A protein surface that mixes greasy side chains with charges and exposed backbone poses a double problem: a binder must cover the hydrocarbon without depriving polar groups of their partners. The target here, the bacterial iron-sulfur cluster insertion protein ErpA, presented such a surface to an 82-residue minibinder. Nothing was measured experimentally; all structures and effects on binding were computed predictions.

Target sequence: MQLPPIVTPRAYERLSEIGAAEDGKALRVAVEGGGCSGFQYEIKLDEPAGDDLVLEESGEKVVVDPVSLPFLAGATIDFSDELIGARFTIDNPNASSSCGCGTSFSM

Starting binder sequence: SEEEELKELEYYVKELVKEAKKAGFSEEDAEIMKRVLYYLHEQGHPELMSPKETYERILKEMKKDPKKVMKAFRKAFKKMEQ

This is the structural model for those sequences.
Amino acid sequence: MQLPPIVTPRAYERLSEIGAAEDGKALRVAVEGGGCSGFQYEIKLDEPAGDDLVLEESGEKVVVDPVSLPFLAGATIDFSDELIGARFTIDNPNASSSCGCGTSFSM
Amino acid sequence: SEEEELKELEYYVKELVKEAKKAGFSEEDAEIMKRVLYYLHEQGHPELMSPKETYERILKEMKKDPKKVMKAFRKAFKKMEQ
Repeated sequence: MQLPPIVTPRAYERLSEIGAAEDGKALRVAVEGGGCSGFQYEIKLDEPAGDDLVLEESGEKVVVDPVSLPFLAGATIDFSDELIGARFTIDNPNASSSCGCGTSFSM
Repeated sequence: SEEEELKELEYYVKELVKEAKKAGFSEEDAEIMKRVLYYLHEQGHPELMSPKETYERILKEMKKDPKKVMKAFRKAFKKMEQ
């Protein structure tokens, strides 16, 4: 059984601040093979696809493709409000380690 | 274009260094700021925000609270080295 990712209120608020929905875009979170720990996250603005899992709040959307979804079960998608280097972040309970670059993980 | 983006970055680097010097920070601190800003440029737009909006937000905070901003740059610099 796959739990959907959790998207924090701050992450949705950030999407609104950047006008994602107004531009017809959603936050796409994907897992790709590769990276220093065997997998890496891809985070980008993208148009929803027909087979995406769609998470929505207040008109803003986060989308996850079916292949990526098992890797992100129960993960928390947030936005870090660092003054320098602010970014969307993923806290993934399925990850056993991550590399120092912060965008890669292993299971 | 890449050239226009680099010219924009150089403008904001100059403005931020100017403000840092007004606040009494060293040349070493200014170099840290430069290296972090060029690093963020190379990473693309991690905030999913235009570079100009990012730089303007940082400059605004630098004018308001330069110690807070410099502390944040030093923190970011340490993360770059990991």

At the start, a binder loop carrying Glu47 and Leu48 lay against target Arg14, Leu45, Ala86 and Phe88, while the binder's third and fourth helices met the target loop containing Glu82, Leu83 and Ile84. Each design made one swap in the template, meaning the best sequence up to that point.

Swapping Ala72 to Leu, in the binder's fourth helix, increased predicted affinity. Alanine had touched target Leu83 and Ile84, whereas leucine rested on Leu83 alone, perhaps covering it more fully. Elsewhere, binder Glu47 left target Arg14 and Ala86 for a hydrogen bond to the backbone of target Leu45, and the backbone of binder Leu48 bonded to Arg14, so the gain need not have been local. This design became the template.

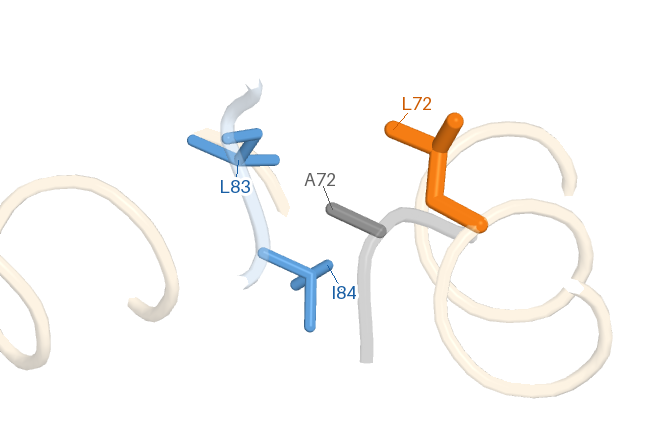
Ala72 to Leu beside target Leu83 and Ile84, with the old side chain in gray, the new one in orange and target residues in blue. Dashes in these pictures mark polar contacts in a single prediction; a bond that most other predictions lack is treated as absent in the text.

Phe73 to Arg, one position along, was computed to be unfavorable. The phenyl ring had lain against target Ile84, which arginine only grazed. A new salt bridge between binder Arg57 and target Asp81 apparently could not repay the loss of nonpolar cover, and Phe73 stayed.

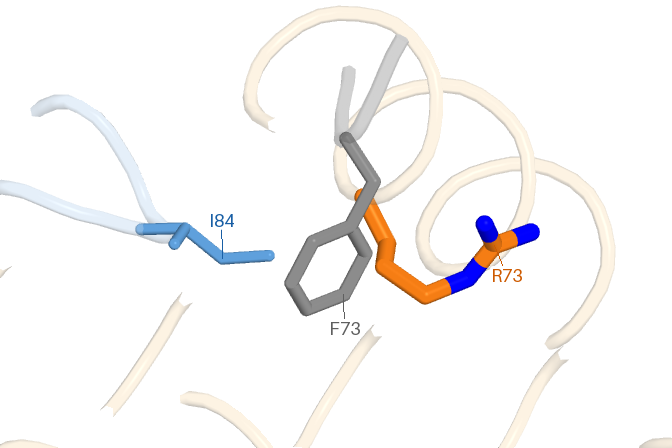
Phe73 to Arg, shown with target Ile84.

With Arg57 to Tyr, in the third helix, the design was far less likely to bind, by the model. In the template, arginine donated a hydrogen bond to the backbone of target Asp81. A rigid ring may be a poor substitute for that flexible donor, but the variant could not be placed reliably, leaving its contacts unknown.

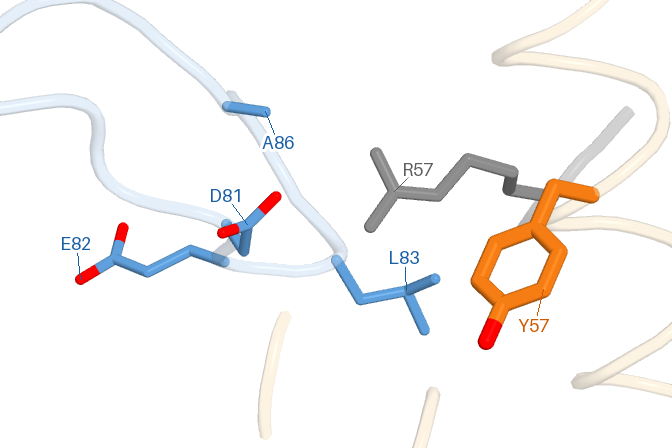
Arg57 to Tyr near target Asp81, Glu82, Leu83 and Ala86, with the variant laid onto the template's pose.

The loop swap Glu47 to Leu was expected to reduce affinity. Glutamate had hydrogen-bonded to the backbone of target Leu45, which a hydrocarbon side chain cannot do, and leucine settled against target Gly85 instead. Binder Leu48 lost target Leu27 and Ile43, and binder Ile58 lost target Ile84. Adding a greasy residue had thus cost nonpolar contacts elsewhere.

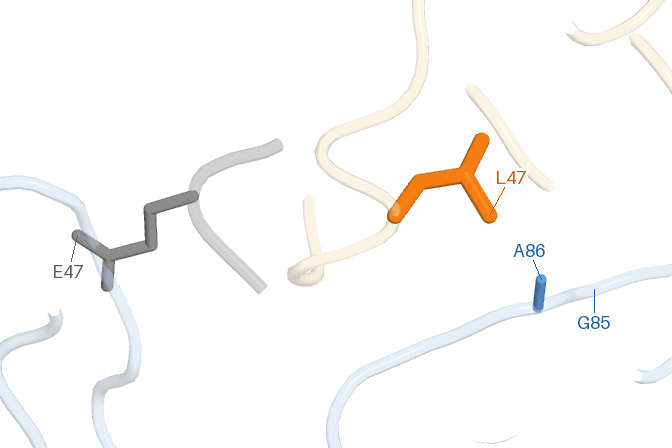
Glu47 to Leu near target Gly85 and Ala86, with the old binder laid onto the new pose.

Ile58 to Met, in the third helix, was inferior by the score. Both side chains met target Leu83 and Ile84, so the local contacts did not explain the difference. The cost may have arisen in the binder loop, where Glu47 and Leu48 lost their hydrogen bonds to target Leu45 and Arg14.

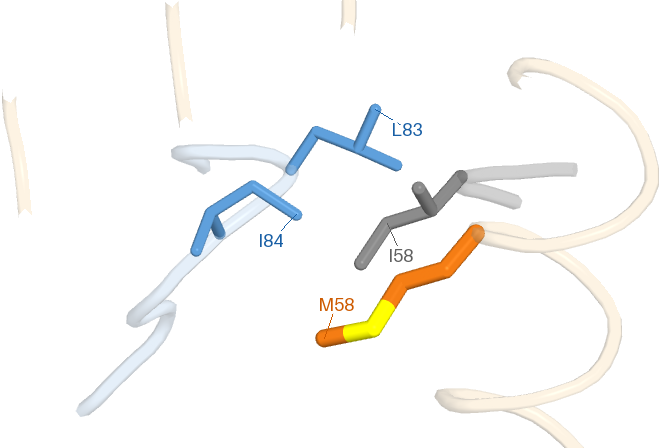
Ile58 to Met beside target Leu83 and Ile84.

Predicted affinity decreased with Arg57 to Asn. Asparagine can donate hydrogen bonds, but it was probably too short to reach the backbone of target Asp81, and it merely brushed target Leu83. The same two hydrogen bonds from the binder loop also disappeared. Arginine was retained.

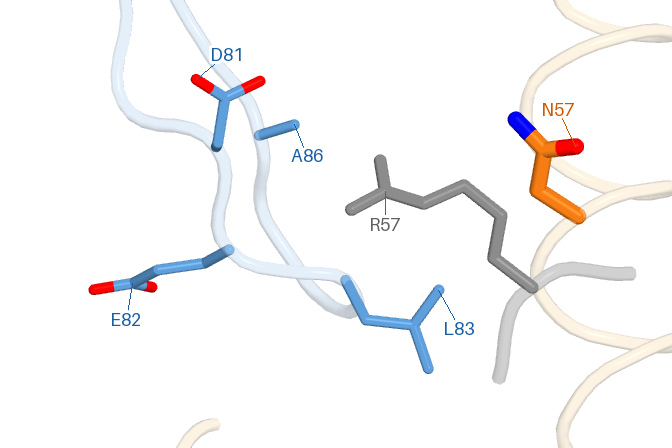
Arg57 to Asn with target Asp81, Glu82, Leu83 and Ala86.

His45 to Asn, in the binder loop, was computed to be favorable. Histidine had scarcely reached target Ile43, whereas asparagine hydrogen-bonded to that strand residue's backbone. Its compact amide seems to have suited the spacing. Binder Leu72 also picked up target Ile84, although binder Glu47 lost its bond to target Leu45. Asn45 joined Leu72 in the template.

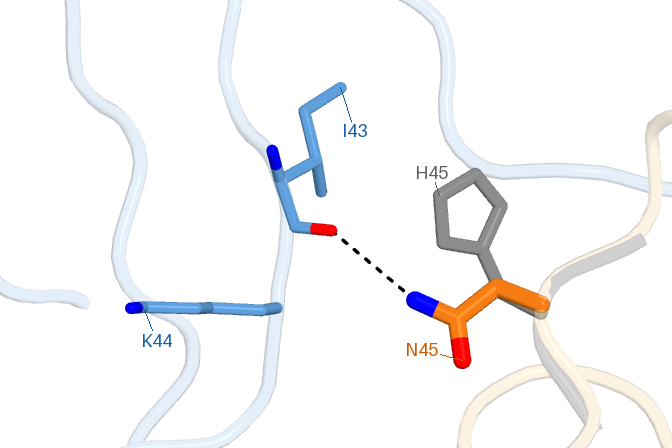
His45 to Asn beside target Ile43 and Lys44.

Changing Glu47 to Met sharply decreased predicted affinity. Glutamate now only skimmed target Ile18 and Leu45, and so might have looked dispensable. Yet methionine lay against target Ala86, and binder Leu48 again parted from target Leu27 and Ile43. As with leucine at this position, the new contact appeared to come at a neighbor's expense.

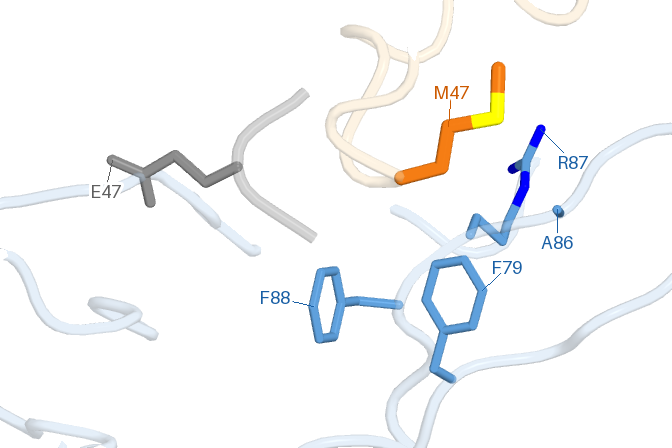
Glu47 to Met near target Phe79, Ala86, Arg87 and Phe88, with the old binder laid onto the new pose.

Leu48 to Asp made the design much less likely to bind, by the model. This loop leucine had nestled among target Leu27, Ile43, Leu45 and Phe88, a hydrophobic cluster on the strands. No dependable pose emerged for the variant, but burying a carboxylate there would presumably strip it of water without supplying a partner.

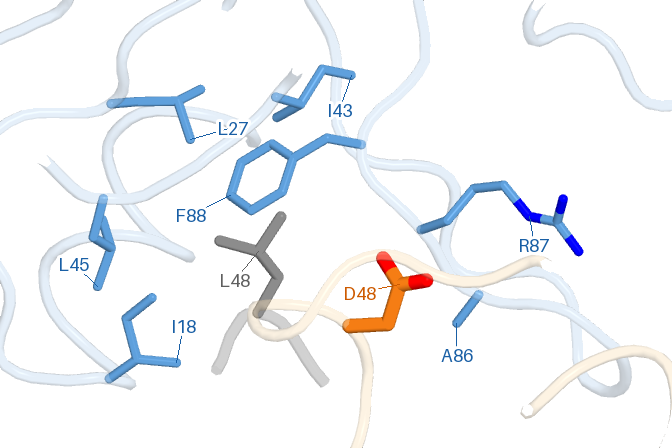
Leu48 to Asp with target residues including Leu27, Ile43, Leu45 and Phe88.

The design carrying Glu47 to Arg was inferior by the score. In place of glutamate's glancing contacts, arginine bonded to the backbone of target Ala86, but it also brought its positive charge close to target Arg87. Binder Asn45 lost its hydrogen bond, and binder Leu48 lost target Leu27 and Ile43. Both repulsion and a displaced loop could have contributed.

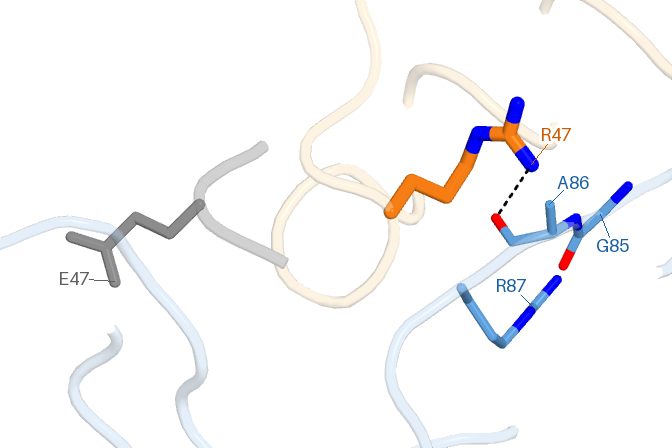
Glu47 to Arg near target Gly85, Ala86 and Arg87, with the old binder laid onto the new pose.

Leu48 to Val was expected to reduce affinity greatly. Valine kept the backbone hydrogen bond to target Arg14, still met target Leu45 and Phe88, and added target Ile18, but it missed target Leu27 and Ile43. Hydrophobic character alone was evidently insufficient: a side chain shorter by one carbon seemed unable to span the cluster.

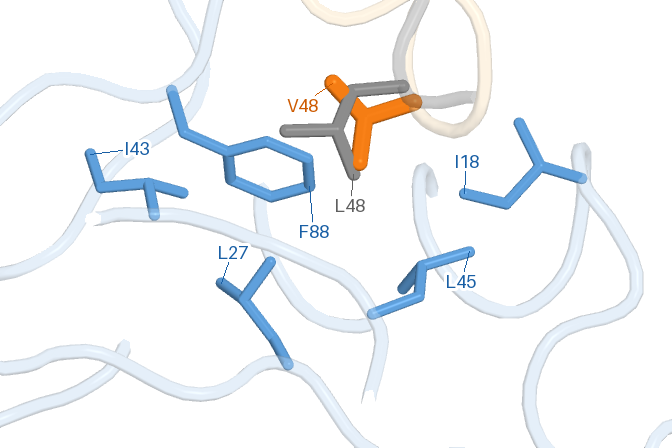
Leu48 to Val among target Ile18, Leu27, Ile43, Leu45 and Phe88.

Glu47 to Asn was computed to be strongly unfavorable. Whereas glutamate had lain near target Ile18 and Leu45, asparagine bonded to the backbone of target Ala86 and leaned on target Arg87. Binder Asn45 and Leu48 both lost their hydrogen bonds, and Leu48 also lost target Leu27. A small neutral side chain could apparently disturb the loop too.

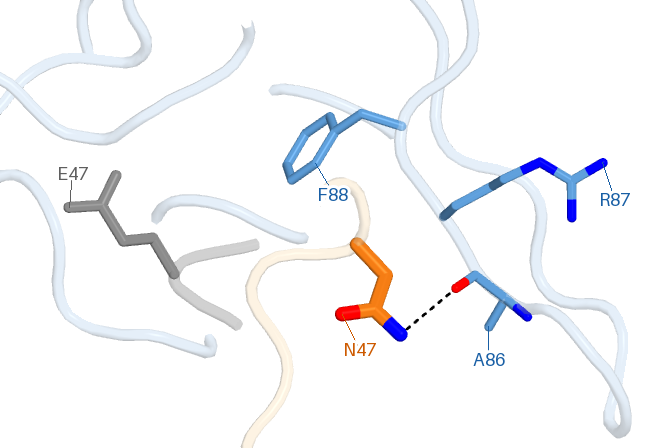
Glu47 to Asn near target Ala86, Arg87 and Phe88, with the old binder laid onto the new pose.

A large decrease in predicted affinity followed the swap of binder Asn45 to Thr. The hydrogen bond to the backbone of target Ile43 vanished, and threonine found no lasting contact. Its hydroxyl sits closer to the main chain than asparagine's amide and may have fallen short, while its branching may have altered the loop's shape.

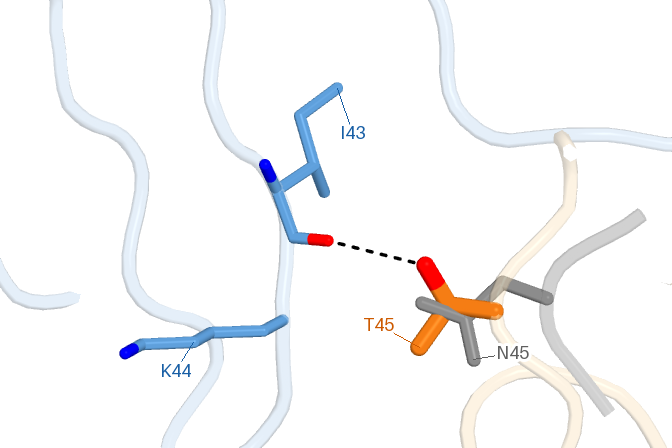
Asn45 to Thr beside target Ile43 and Lys44.

Leu48 to Tyr proved far inferior by the score. Tyrosine preserved the interactions with target Arg14, Ile43 and Phe88 and added a hydrogen bond to the Ile43 backbone. However, it gave up target Leu27 and Leu45, and binder Asn45 lost its own bond to Ile43. The flat, polar-tipped ring probably fitted the cluster less well than leucine.

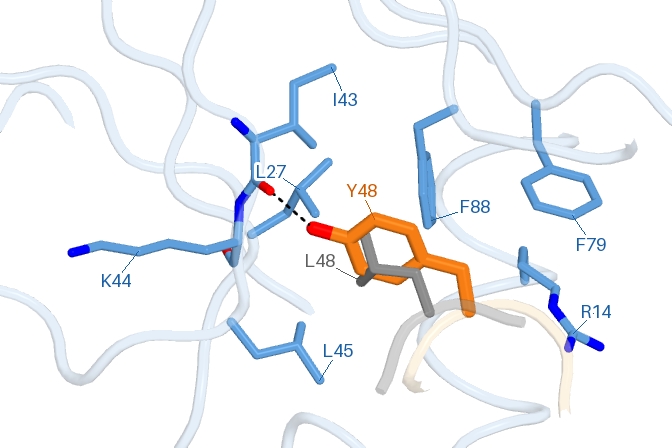
Leu48 to Tyr with target residues including Arg14, Leu27, Ile43, Leu45 and Phe88.

Met49 to Val, also in the loop, left predicted affinity essentially unchanged. Methionine had touched target Ala86, and valine touched target Phe79 instead. Binder Arg57 gained contact with target Leu83, while binder Asn45 lost its hydrogen bond and binder Glu53 its salt bridge to target Arg14. Gains and losses may have balanced, and the template kept methionine.

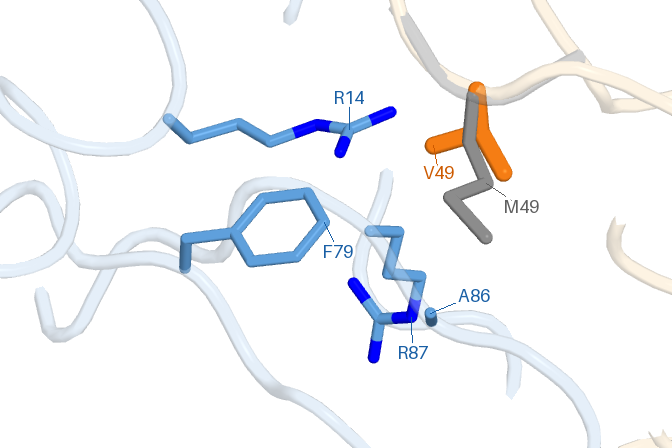
Met49 to Val near target Arg14, Phe79, Ala86 and Arg87.

Tyr55 to Gly, in the third helix, was expected to enhance affinity. Neither residue made steady contact with the target, and the only contact change was that binder Leu72 lost target Ile84. The contacts therefore did not explain the result, nor did the usual tendency of glycine to destabilize helices. Gly55 was carried into the template.

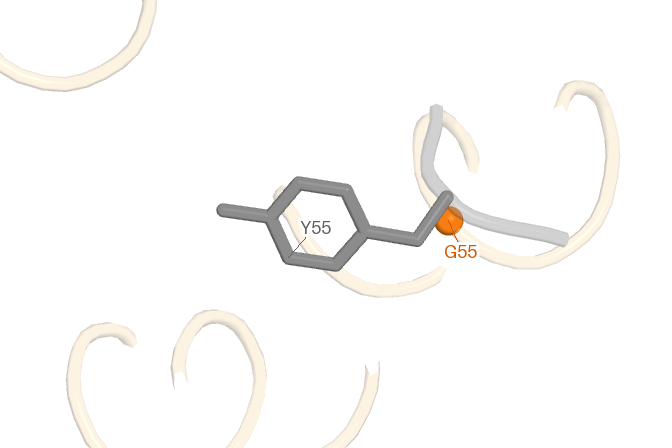
Tyr55 to Gly, with no target residue close enough to be drawn.

Ala76 to Met, in the fourth helix, was computed to be about neutral. Alanine had hardly reached target Ile84, and the longer methionine rested against it. Because binder Leu40, Ile58 and Phe73 already covered that residue, further hydrocarbon may have had little to add. The swap was not adopted.

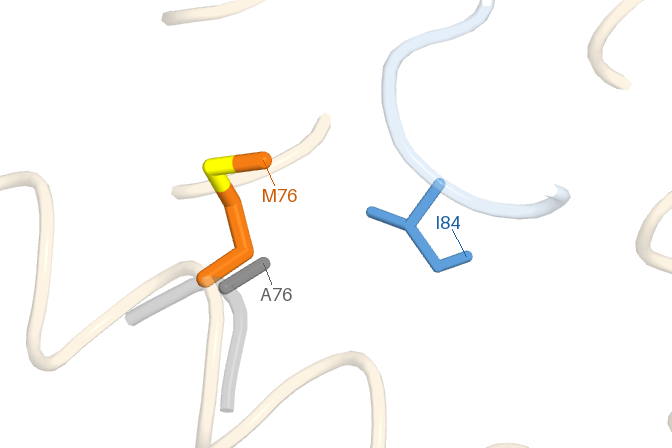
Ala76 to Met beside target Ile84.

By the model, Glu47 to Pro made binding far less likely. Proline exchanged glutamate's faint contacts with target Ile18 and Leu45 for one with target Arg87, and binder Leu48 once more lost target Leu27 and Ile43. Proline restricts the backbone, but flexible replacements had behaved similarly, suggesting that the shared problem was the seating of Leu48.

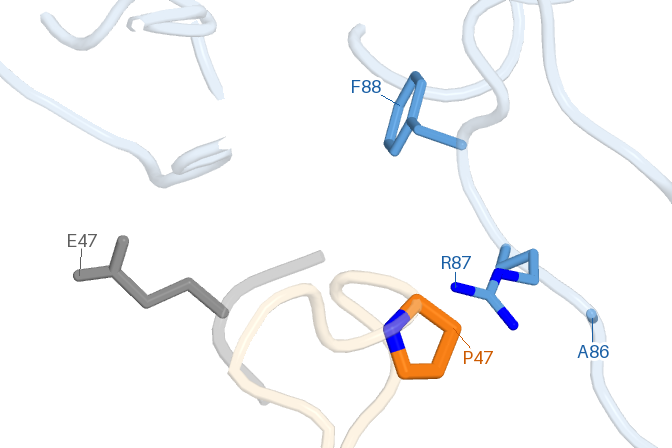
Glu47 to Pro near target Ala86, Arg87 and Phe88, with the old binder laid onto the new pose.

The best design overall combined Ala72 to Leu, His45 to Asn and Tyr55 to Gly. It was far superior to the starting binder by the score, and its interface was predicted with confidence.

Final binder sequence: SEEEELKELEYYVKELVKEAKKAGFSEEDAEIMKRVLYYLHEQGNPELMSPKETGERILKEMKKDPKKVMKLFRKAFKKMEQ

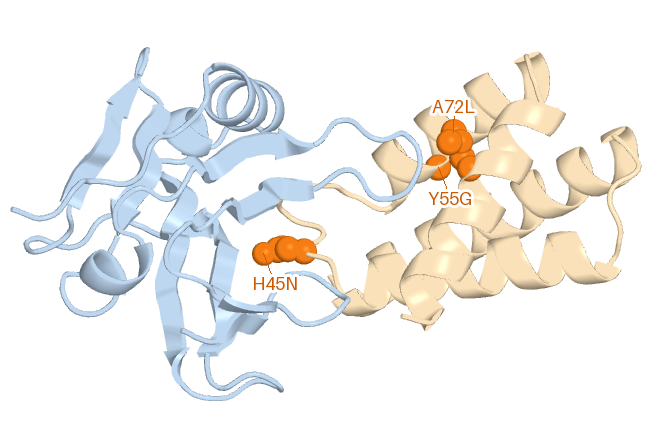
The whole final complex, with the target in pale blue, the binder in pale orange and side chains that differ from the start as orange spheres.

Taken together, the predictions favored a binder that covered two hydrophobic patches. On the strands, target Leu27, Ile43, Leu45 and Phe88 were best served by leucine at binder position 48, where shorter, aromatic and charged alternatives all fared much worse. The surrounding binder loop did best with asparagine at 45, within hydrogen-bonding reach of the target Ile43 backbone, and glutamate at 47. Every replacement tried for that glutamate contacted the target stretch from Gly85 to Arg87 and cost Leu48 part of its packing.

At the other patch, target Leu83 and Ile84, the predictions favored nonpolar cover from binder Ile58, Leu72 and Phe73, with the long donor Arg57 reaching the target Asp81 backbone alongside. Binder positions 49 and 76 each tolerated the one nonpolar alternative tried, and glycine was preferred to tyrosine at 55 for no evident reason. What the predictions counseled against was placing charge on either patch, shortening the side chains that reached the target's backbone, and accepting a new contact that unseated Leu48.